The target is a DUF1540 domain-containing protein from Clostridium, possibly a single domain of it: MAKLNCSVKNCTNNYDSYCCINEIKVVGAQASASEATCCENFQESEDAFTNNIQTPNINLSINCEATNCNHNSNCTCEADYVDINGAWAYECGETKCSSFSCK

The starting binder is an antibody Fv: VH: QVQLVQSGAEVKKPGSSVKVSCKASGGTFSRDFISWVRQAPGQGLEYLGYIYLGNGDTNYNEKFKGRVTITADKSTSTAYMELSSLRSEDTAVYYCARLIRDEELKSYSELVWGQGTMVTVSS VL: DVVMTQSPLSLPVTLGQPASISCRSSQSLLVGNGNNFLNWFQQRPGQSPRRLIYKASNRASGVPDRFSGSGSGTDFTLKISRVEAEDVGVYYCMQMLYDPFTFGQGTKLEIK

The site is made of target loops. The heavy chain meets target Lys9, Asn10, Tyr90 and an acidic stretch around Glu44. The light chain meets target Glu35, Glu94 and Lys96, and both chains touch target Trp88. Binder residues are labeled heavy or light, and numbering is sequential along each chain. All structures and binding outcomes here are computed, not measured. Each variant is built on the best design so far, called the baseline, and compared with it.

## Variant 1: light 30

The first substitution is light leucine 30 to aspartate, in CDR-L1. The leucine rests against target Glu35, and its backbone hydrogen bonds to target Lys96. The predicted change in binding is a decrease. The variant cannot be placed reliably on the target, but repulsion between the new carboxylate and Glu35 is a plausible cause.

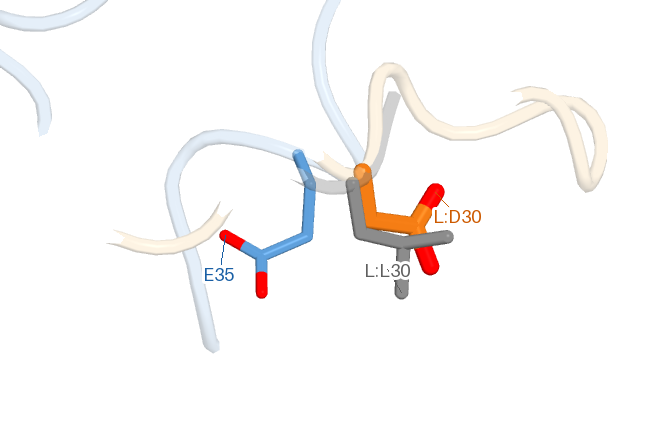
Light leucine 30 to aspartate beside target Glu35, with the old side chain gray, the new one orange and the target blue. Throughout, dashed lines are the polar contacts of just the one model drawn; only those that persist from model to model count as bonds in the text.

## Variant 2: heavy 106

Heavy lysine 106 to alanine shortens a CDR-H3 side chain that touches target Tyr90. The variant is predicted to bind much like the baseline. Alanine still reaches Tyr90, suggesting that the lysine's length and charge add little.

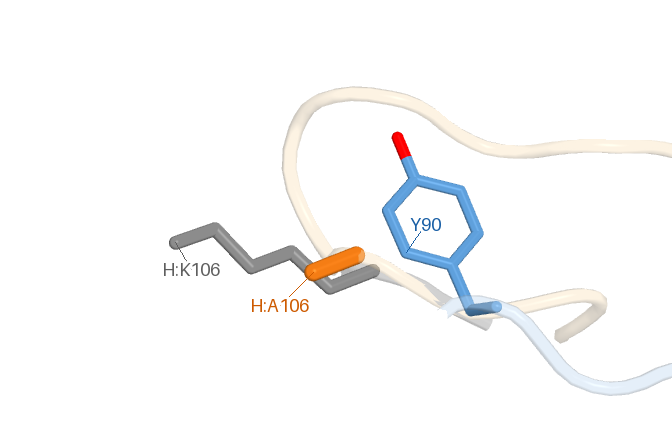
Heavy lysine 106 to alanine, with target Tyr90.

## Variant 3: heavy 31

Heavy arginine 31 to tyrosine alters CDR-H1. The arginine forms a salt bridge with target Glu44, hydrogen bonds to the target Ser45 backbone and lies against target Glu46. Of the two designs, the baseline is by far the better predicted binder. No dependable pose emerges, but a neutral ring probably suits this acidic stretch much less than a flexible, positive side chain.

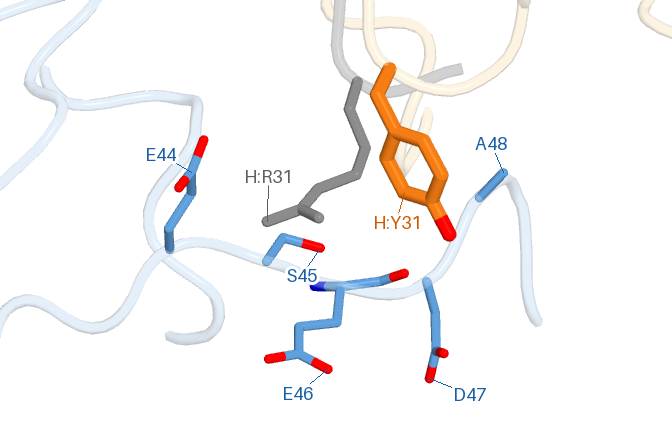
Heavy arginine 31 to tyrosine, overlaid on the baseline pose, with target Glu44 through Ala48.

## Variant 4: light 30

Light leucine 30 to threonine puts a small, uncharged residue where leucine meets target Glu35. Binding is expected to be on par with the baseline. Threonine keeps that contact and the backbone bond to target Lys96, while some contacts shift elsewhere. The aspartate's trouble therefore seems to lie more in charge than in size.

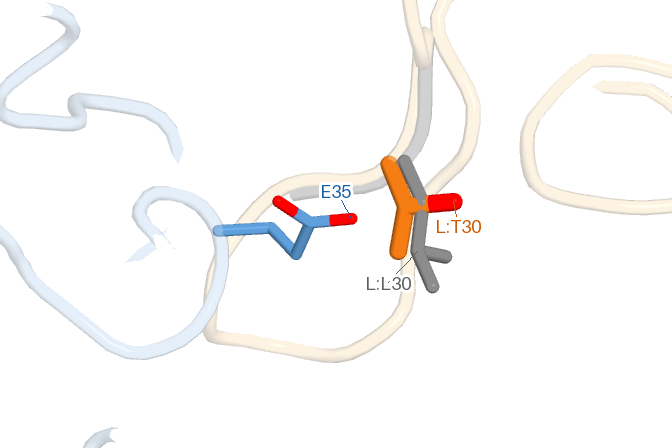
Light leucine 30 to threonine, with target Glu35.

## Variant 5: heavy 102

Heavy aspartate 102 to isoleucine changes a CDR-H3 residue that only grazes target Tyr90. In the prediction, this variant underperforms the baseline. Its pose is uncertain, and the contacts do not explain the loss. A branched hydrophobic residue may disturb the loop's shape.

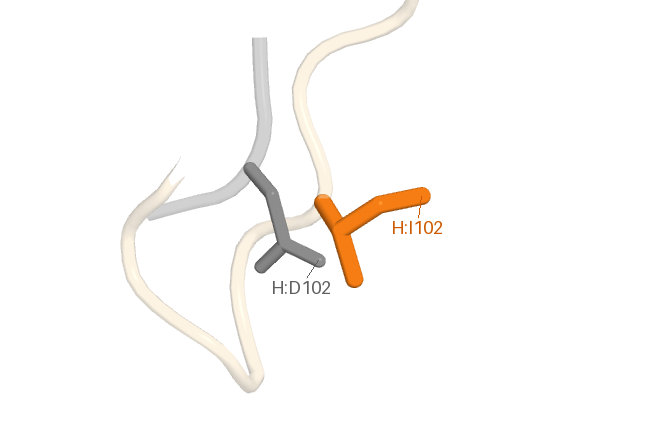
Heavy aspartate 102 to isoleucine, overlaid on the baseline pose, with no target residue near enough to draw.

## Variant 6: light 97

Light leucine 97 to glycine removes a CDR-L3 side chain lying against target Asn85 and Lys96. With glycine in place, the modeled complex is about as tight as before. Only faint contact with target Asn85 and Gly86 remains, so the leucine's packing appears dispensable.

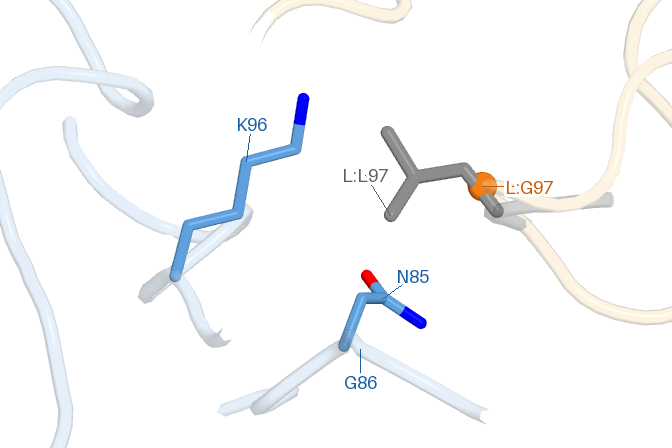
Light leucine 97 to glycine, with target Asn85, Gly86 and Lys96.

## Variant 7: heavy 57

Heavy aspartate 57 to asparagine neutralizes a CDR-H2 residue. The aspartate forms a salt bridge with target Lys9 and hydrogen bonds to the backbone of target Asp16, close to that residue's negative charge. Predicted binding increases, and heavy Asn57 joins the baseline.

The asparagine still rests on Lys9 and now hydrogen bonds to the target backbone at Lys9 and Asn14, although heavy Tyr50 loses its bond to target Ser7. An amide can donate hydrogen bonds where a carboxylate cannot, and it escapes repulsion from Asp16. Together, these effects likely outweigh the lost salt bridge.

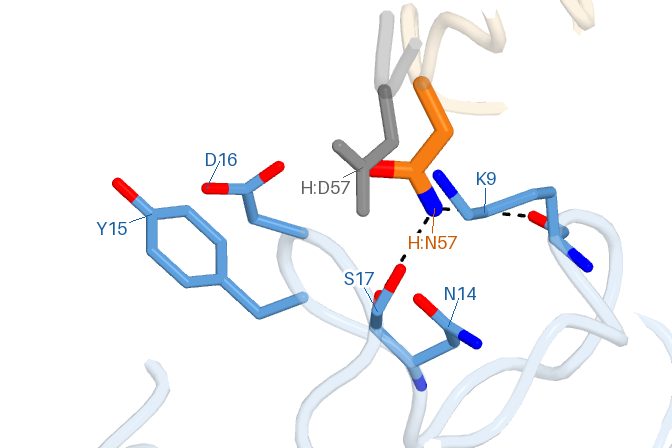
Heavy aspartate 57 to asparagine, with target Lys9, Asn14 and Asp16.

## Variant 8: light 96

Light methionine 96 to leucine changes a CDR-L3 contact with target Trp88. The variant is computed to bind about as tightly as the baseline. Leucine also touches Trp88, and exchanging hydrophobic side chains of similar bulk probably leaves the fit much the same.

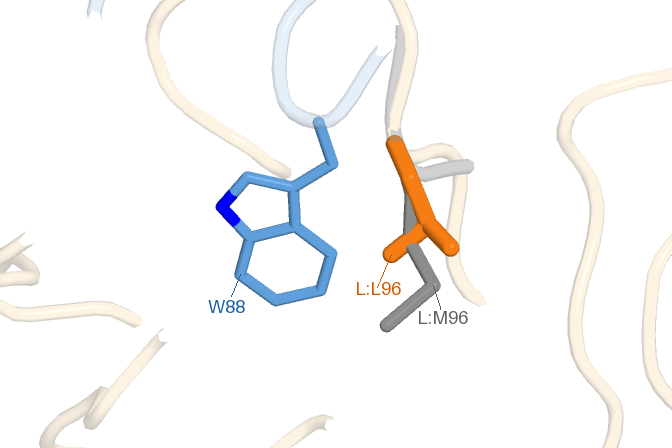
Light methionine 96 to leucine, with target Trp88.

## Variant 9: heavy 31 and 55

This variant combines heavy arginine 31 to lysine with heavy asparagine 55 to glutamate. The arginine pairs with target Glu44 and bonds to the target Ser45 backbone, while the asparagine bonds to the target Lys9 backbone. Between variant and baseline, the prediction favors the baseline.

The lysine keeps the Ser45 bond and touches target Glu46, but lacks the salt bridge. The glutamate trades the Lys9 bond for one to target Thr12, and heavy Gly54 loses a backbone bond to target Ala48. Either substitution could be responsible, the lysine through shorter reach or the glutamate by adding negative charge near an acidic surface.

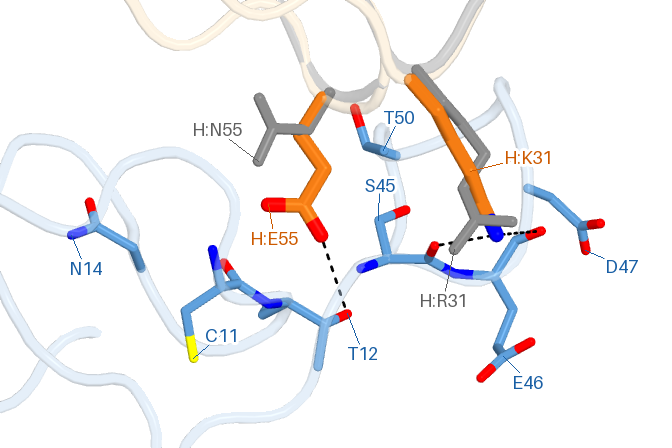
Heavy arginine 31 to lysine and asparagine 55 to glutamate, with target Thr12, Ser45 and Glu46.

## Variant 10: heavy 103

Heavy glutamate 103 to lysine reverses a charge in CDR-H3, at a residue that just brushes target Tyr90. Predicted binding is level with the baseline. The lysine is equally peripheral, which may explain why charge matters little here. A new hydrogen bond from heavy Ser30 to target Asp47 brings no evident benefit.

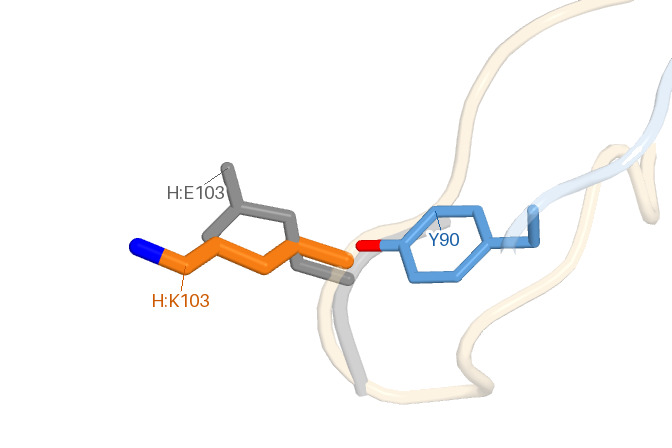
Heavy glutamate 103 to lysine, with target Tyr90.

## Variant 11: heavy 53 and light 97

Heavy leucine 53 to aspartate accompanies light leucine 97 to glutamine. The first leucine scarcely reaches target Ala48, and the second leans on target Lys96. The modeled variant performs like the baseline. The aspartate makes no lasting contact, the glutamine keeps the Lys96 contact, and heavy Lys74 leaves target Phe49. Neither leucine appears essential.

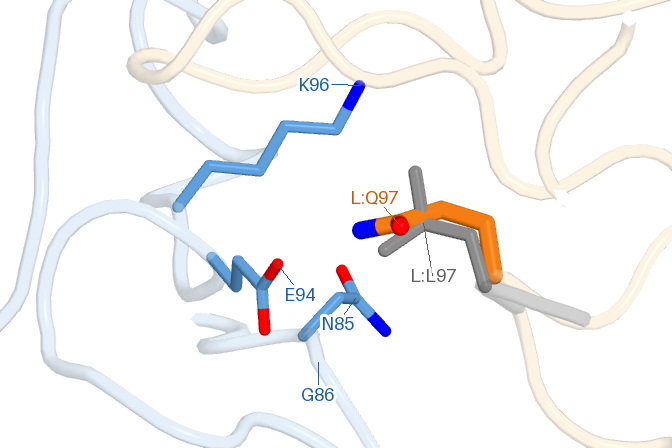
Light leucine 97 to glutamine, with target Asn85, Gly86, Glu94 and Lys96.

## Variant 12: heavy 102

Heavy aspartate 102 to asparagine removes the charge at the fringe of target Tyr90 while keeping the residue's shape. With this substitution, the complex is predicted to be about equally tight. Contact with Tyr90 stays marginal. Read beside the isoleucine result, this suggests that the loop prefers a small polar residue, charged or not.

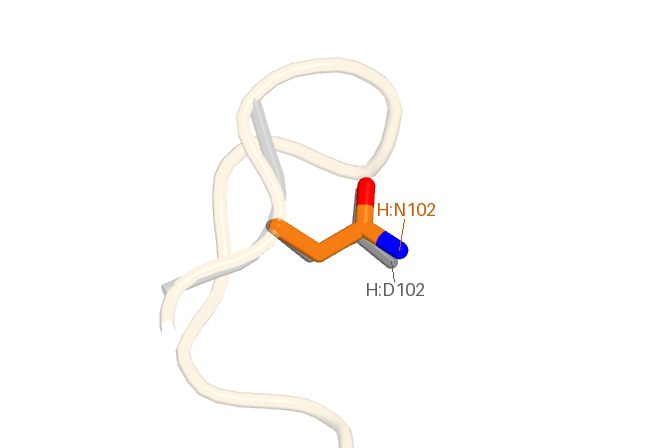
Heavy aspartate 102 to asparagine, with no target residue near enough to draw.

## Variant 13: heavy 52 and light 97

Here heavy tyrosine 52 to aspartate is paired with light leucine 97 to isoleucine. The tyrosine lies against target Asn10 and Ser45 and bonds to the latter's backbone, while the leucine touches target Lys96. Computed binding decreases.

The aspartate hardly reaches the target, and the isoleucine shifts to target Asn85. Because light 97 tolerates other substitutions, losing the tyrosine is the likelier cause, though no variant isolates it.

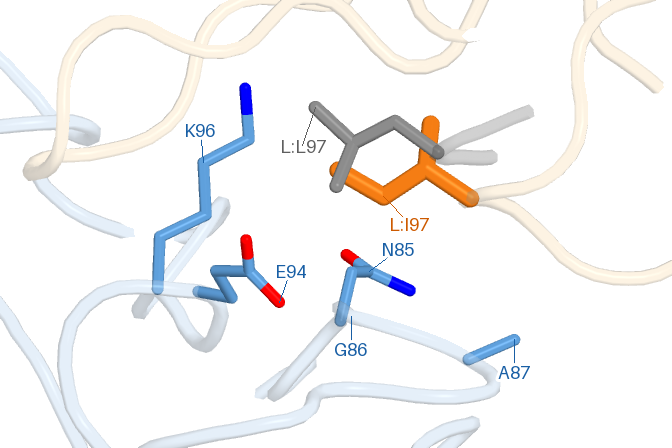
Light leucine 97 to isoleucine, with target Asn85, Ala87 and Lys96.

## Variant 14: light 32

Light glycine 32 to phenylalanine adds a ring to a CDR-L1 residue whose backbone hydrogen bonds to the backbones of target Glu35 and Gly93. The variant is predicted to bind more tightly, and light Phe32 is carried forward.

Both backbone bonds survive, and the ring settles against target Val27, Ala36, Thr37, Cys38 and Gly93. The gain likely comes from covering this patch of small, uncharged residues, which glycine has no side chain to reach.

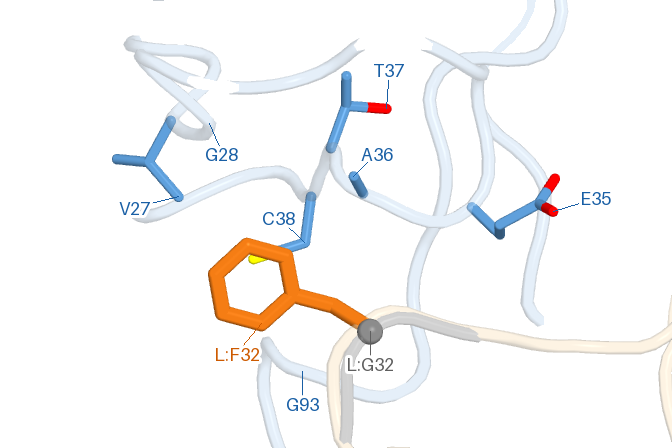
Light glycine 32 to phenylalanine, with target Val27, Glu35 through Cys38, and Gly93.

## Variant 15: light 99

Light aspartate 99 to threonine changes a CDR-L3 residue in glancing contact with target Ser7 and Asn85. It is expected to bind on a par with the baseline, so it is not kept. Threonine only skims target Ser7 and Ala87, probably too lightly to matter, and heavy Tyr50 loses contact with target Trp88.

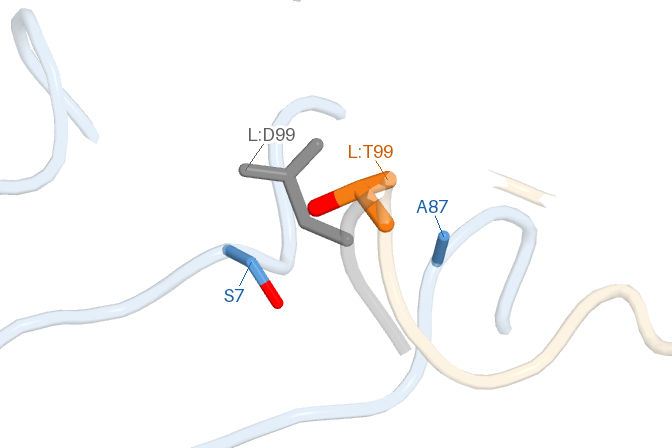
Light aspartate 99 to threonine, with target Ser7 and Ala87.

## Variant 16: light 96 and 99

Light methionine 96 to serine is combined with light aspartate 99 to threonine. The methionine sits against target Trp88, while the aspartate grazes target Ser7 and Asn85. The variant outperforms the baseline in the prediction, and both substitutions are kept.

Serine still touches Trp88, and threonine stays peripheral. Light Phe37 gains contact with Trp88 as heavy Tyr50 and Tyr108 lose it, and heavy Tyr52 now touches and hydrogen bonds to target Glu44. Since the threonine alone changes little, the serine seems to make the difference, by itself or with the threonine. Its smaller size may let the interface settle more favorably around the tryptophan.

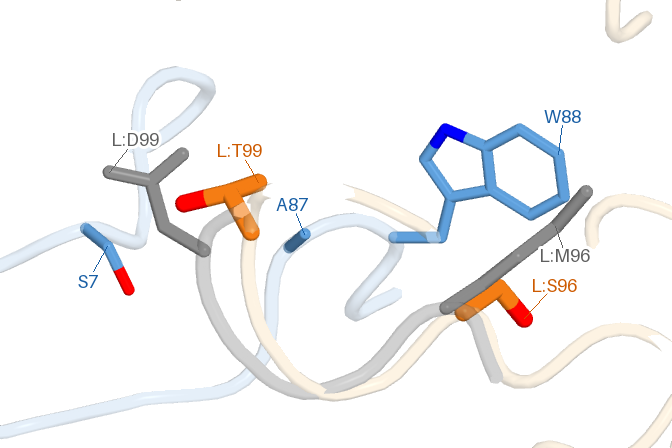
Light methionine 96 to serine and aspartate 99 to threonine, with target Ser7, Ala87 and Trp88.

## Variant 17: heavy 57 and light 101

Heavy asparagine 57 to aspartate comes with light phenylalanine 101 to leucine. The asparagine bonds to the target backbone at Lys9 and Asn14, and the phenylalanine covers target Ala87 and Trp88. Of the two designs, the baseline is the better predicted binder by a wide margin.

The aspartate regains its Lys9 salt bridge but again sits near target Asp16. The leucine reaches only Trp88, and heavy Tyr52 no longer packs against target Glu44. Variant 7 suggests that the aspartate accounts for some of the loss, and removing the ring may add to it.

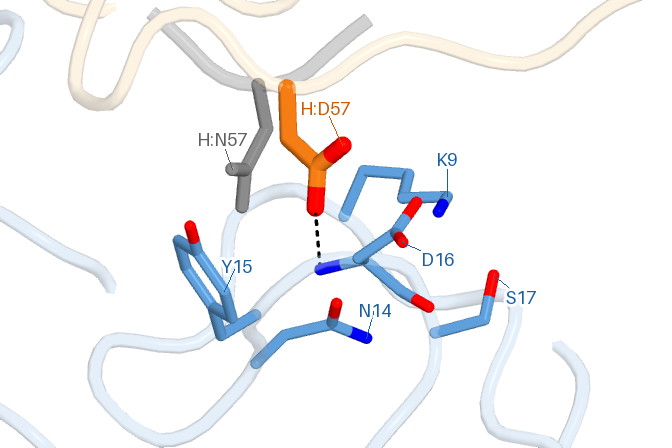
Heavy asparagine 57 to aspartate, with target Lys9, Asn14 and Asp16.

## The resulting design

The best design is variant 16, which carries heavy Asn57 and light Phe32, Ser96 and Thr99. It is predicted to bind far better than the start, and its interface is modeled with confidence.

Its sequence is: VH: QVQLVQSGAEVKKPGSSVKVSCKASGGTFSRDFISWVRQAPGQGLEYLGYIYLGNGNTNYNEKFKGRVTITADKSTSTAYMELSSLRSEDTAVYYCARLIRDEELKSYSELVWGQGTMVTVSS VL: DVVMTQSPLSLPVTLGQPASISCRSSQSLLVFNGNNFLNWFQQRPGQSPRRLIYKASNRASGVPDRFSGSGSGTDFTLKISRVEAEDVGVYYCMQSLYTPFTFGQGTKLEIK

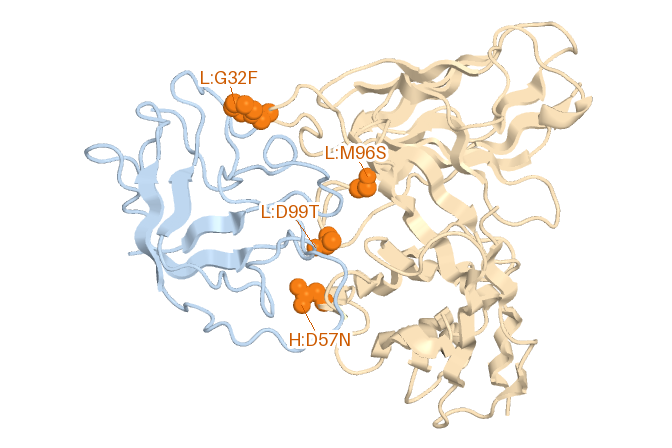
The whole final complex, with the target pale blue, the binder pale orange and the side chains that differ from the start as orange spheres.

## What the target wants

On the heavy chain, the predictions favor arginine at 31, facing target Glu44 and Glu46, and a neutral amide at 57 that can bond to the target backbone. They probably also favor tyrosine at 52. Heavy Arg101 and Tyr108 engage target Glu44 and Tyr90, and light Asn33, Asn35 and Lys55 surround target Glu94, though no variant tests these residues.

On the light chain, the predictions favor an aromatic ring at 32 over the patch around target Val27, and a small residue such as serine at 96 beside target Trp88. Phenylalanine at light 101 is probably worth keeping. Heavy 53, 103 and 106 and light 97 and 99 appear more permissive.

The predictions argue against negative charge at light 30 or heavy 57, where target carboxylates lie close, and against tyrosine at heavy 31. They also favor a small polar residue over a branched hydrophobic one at heavy 102, even though that position hardly meets the target.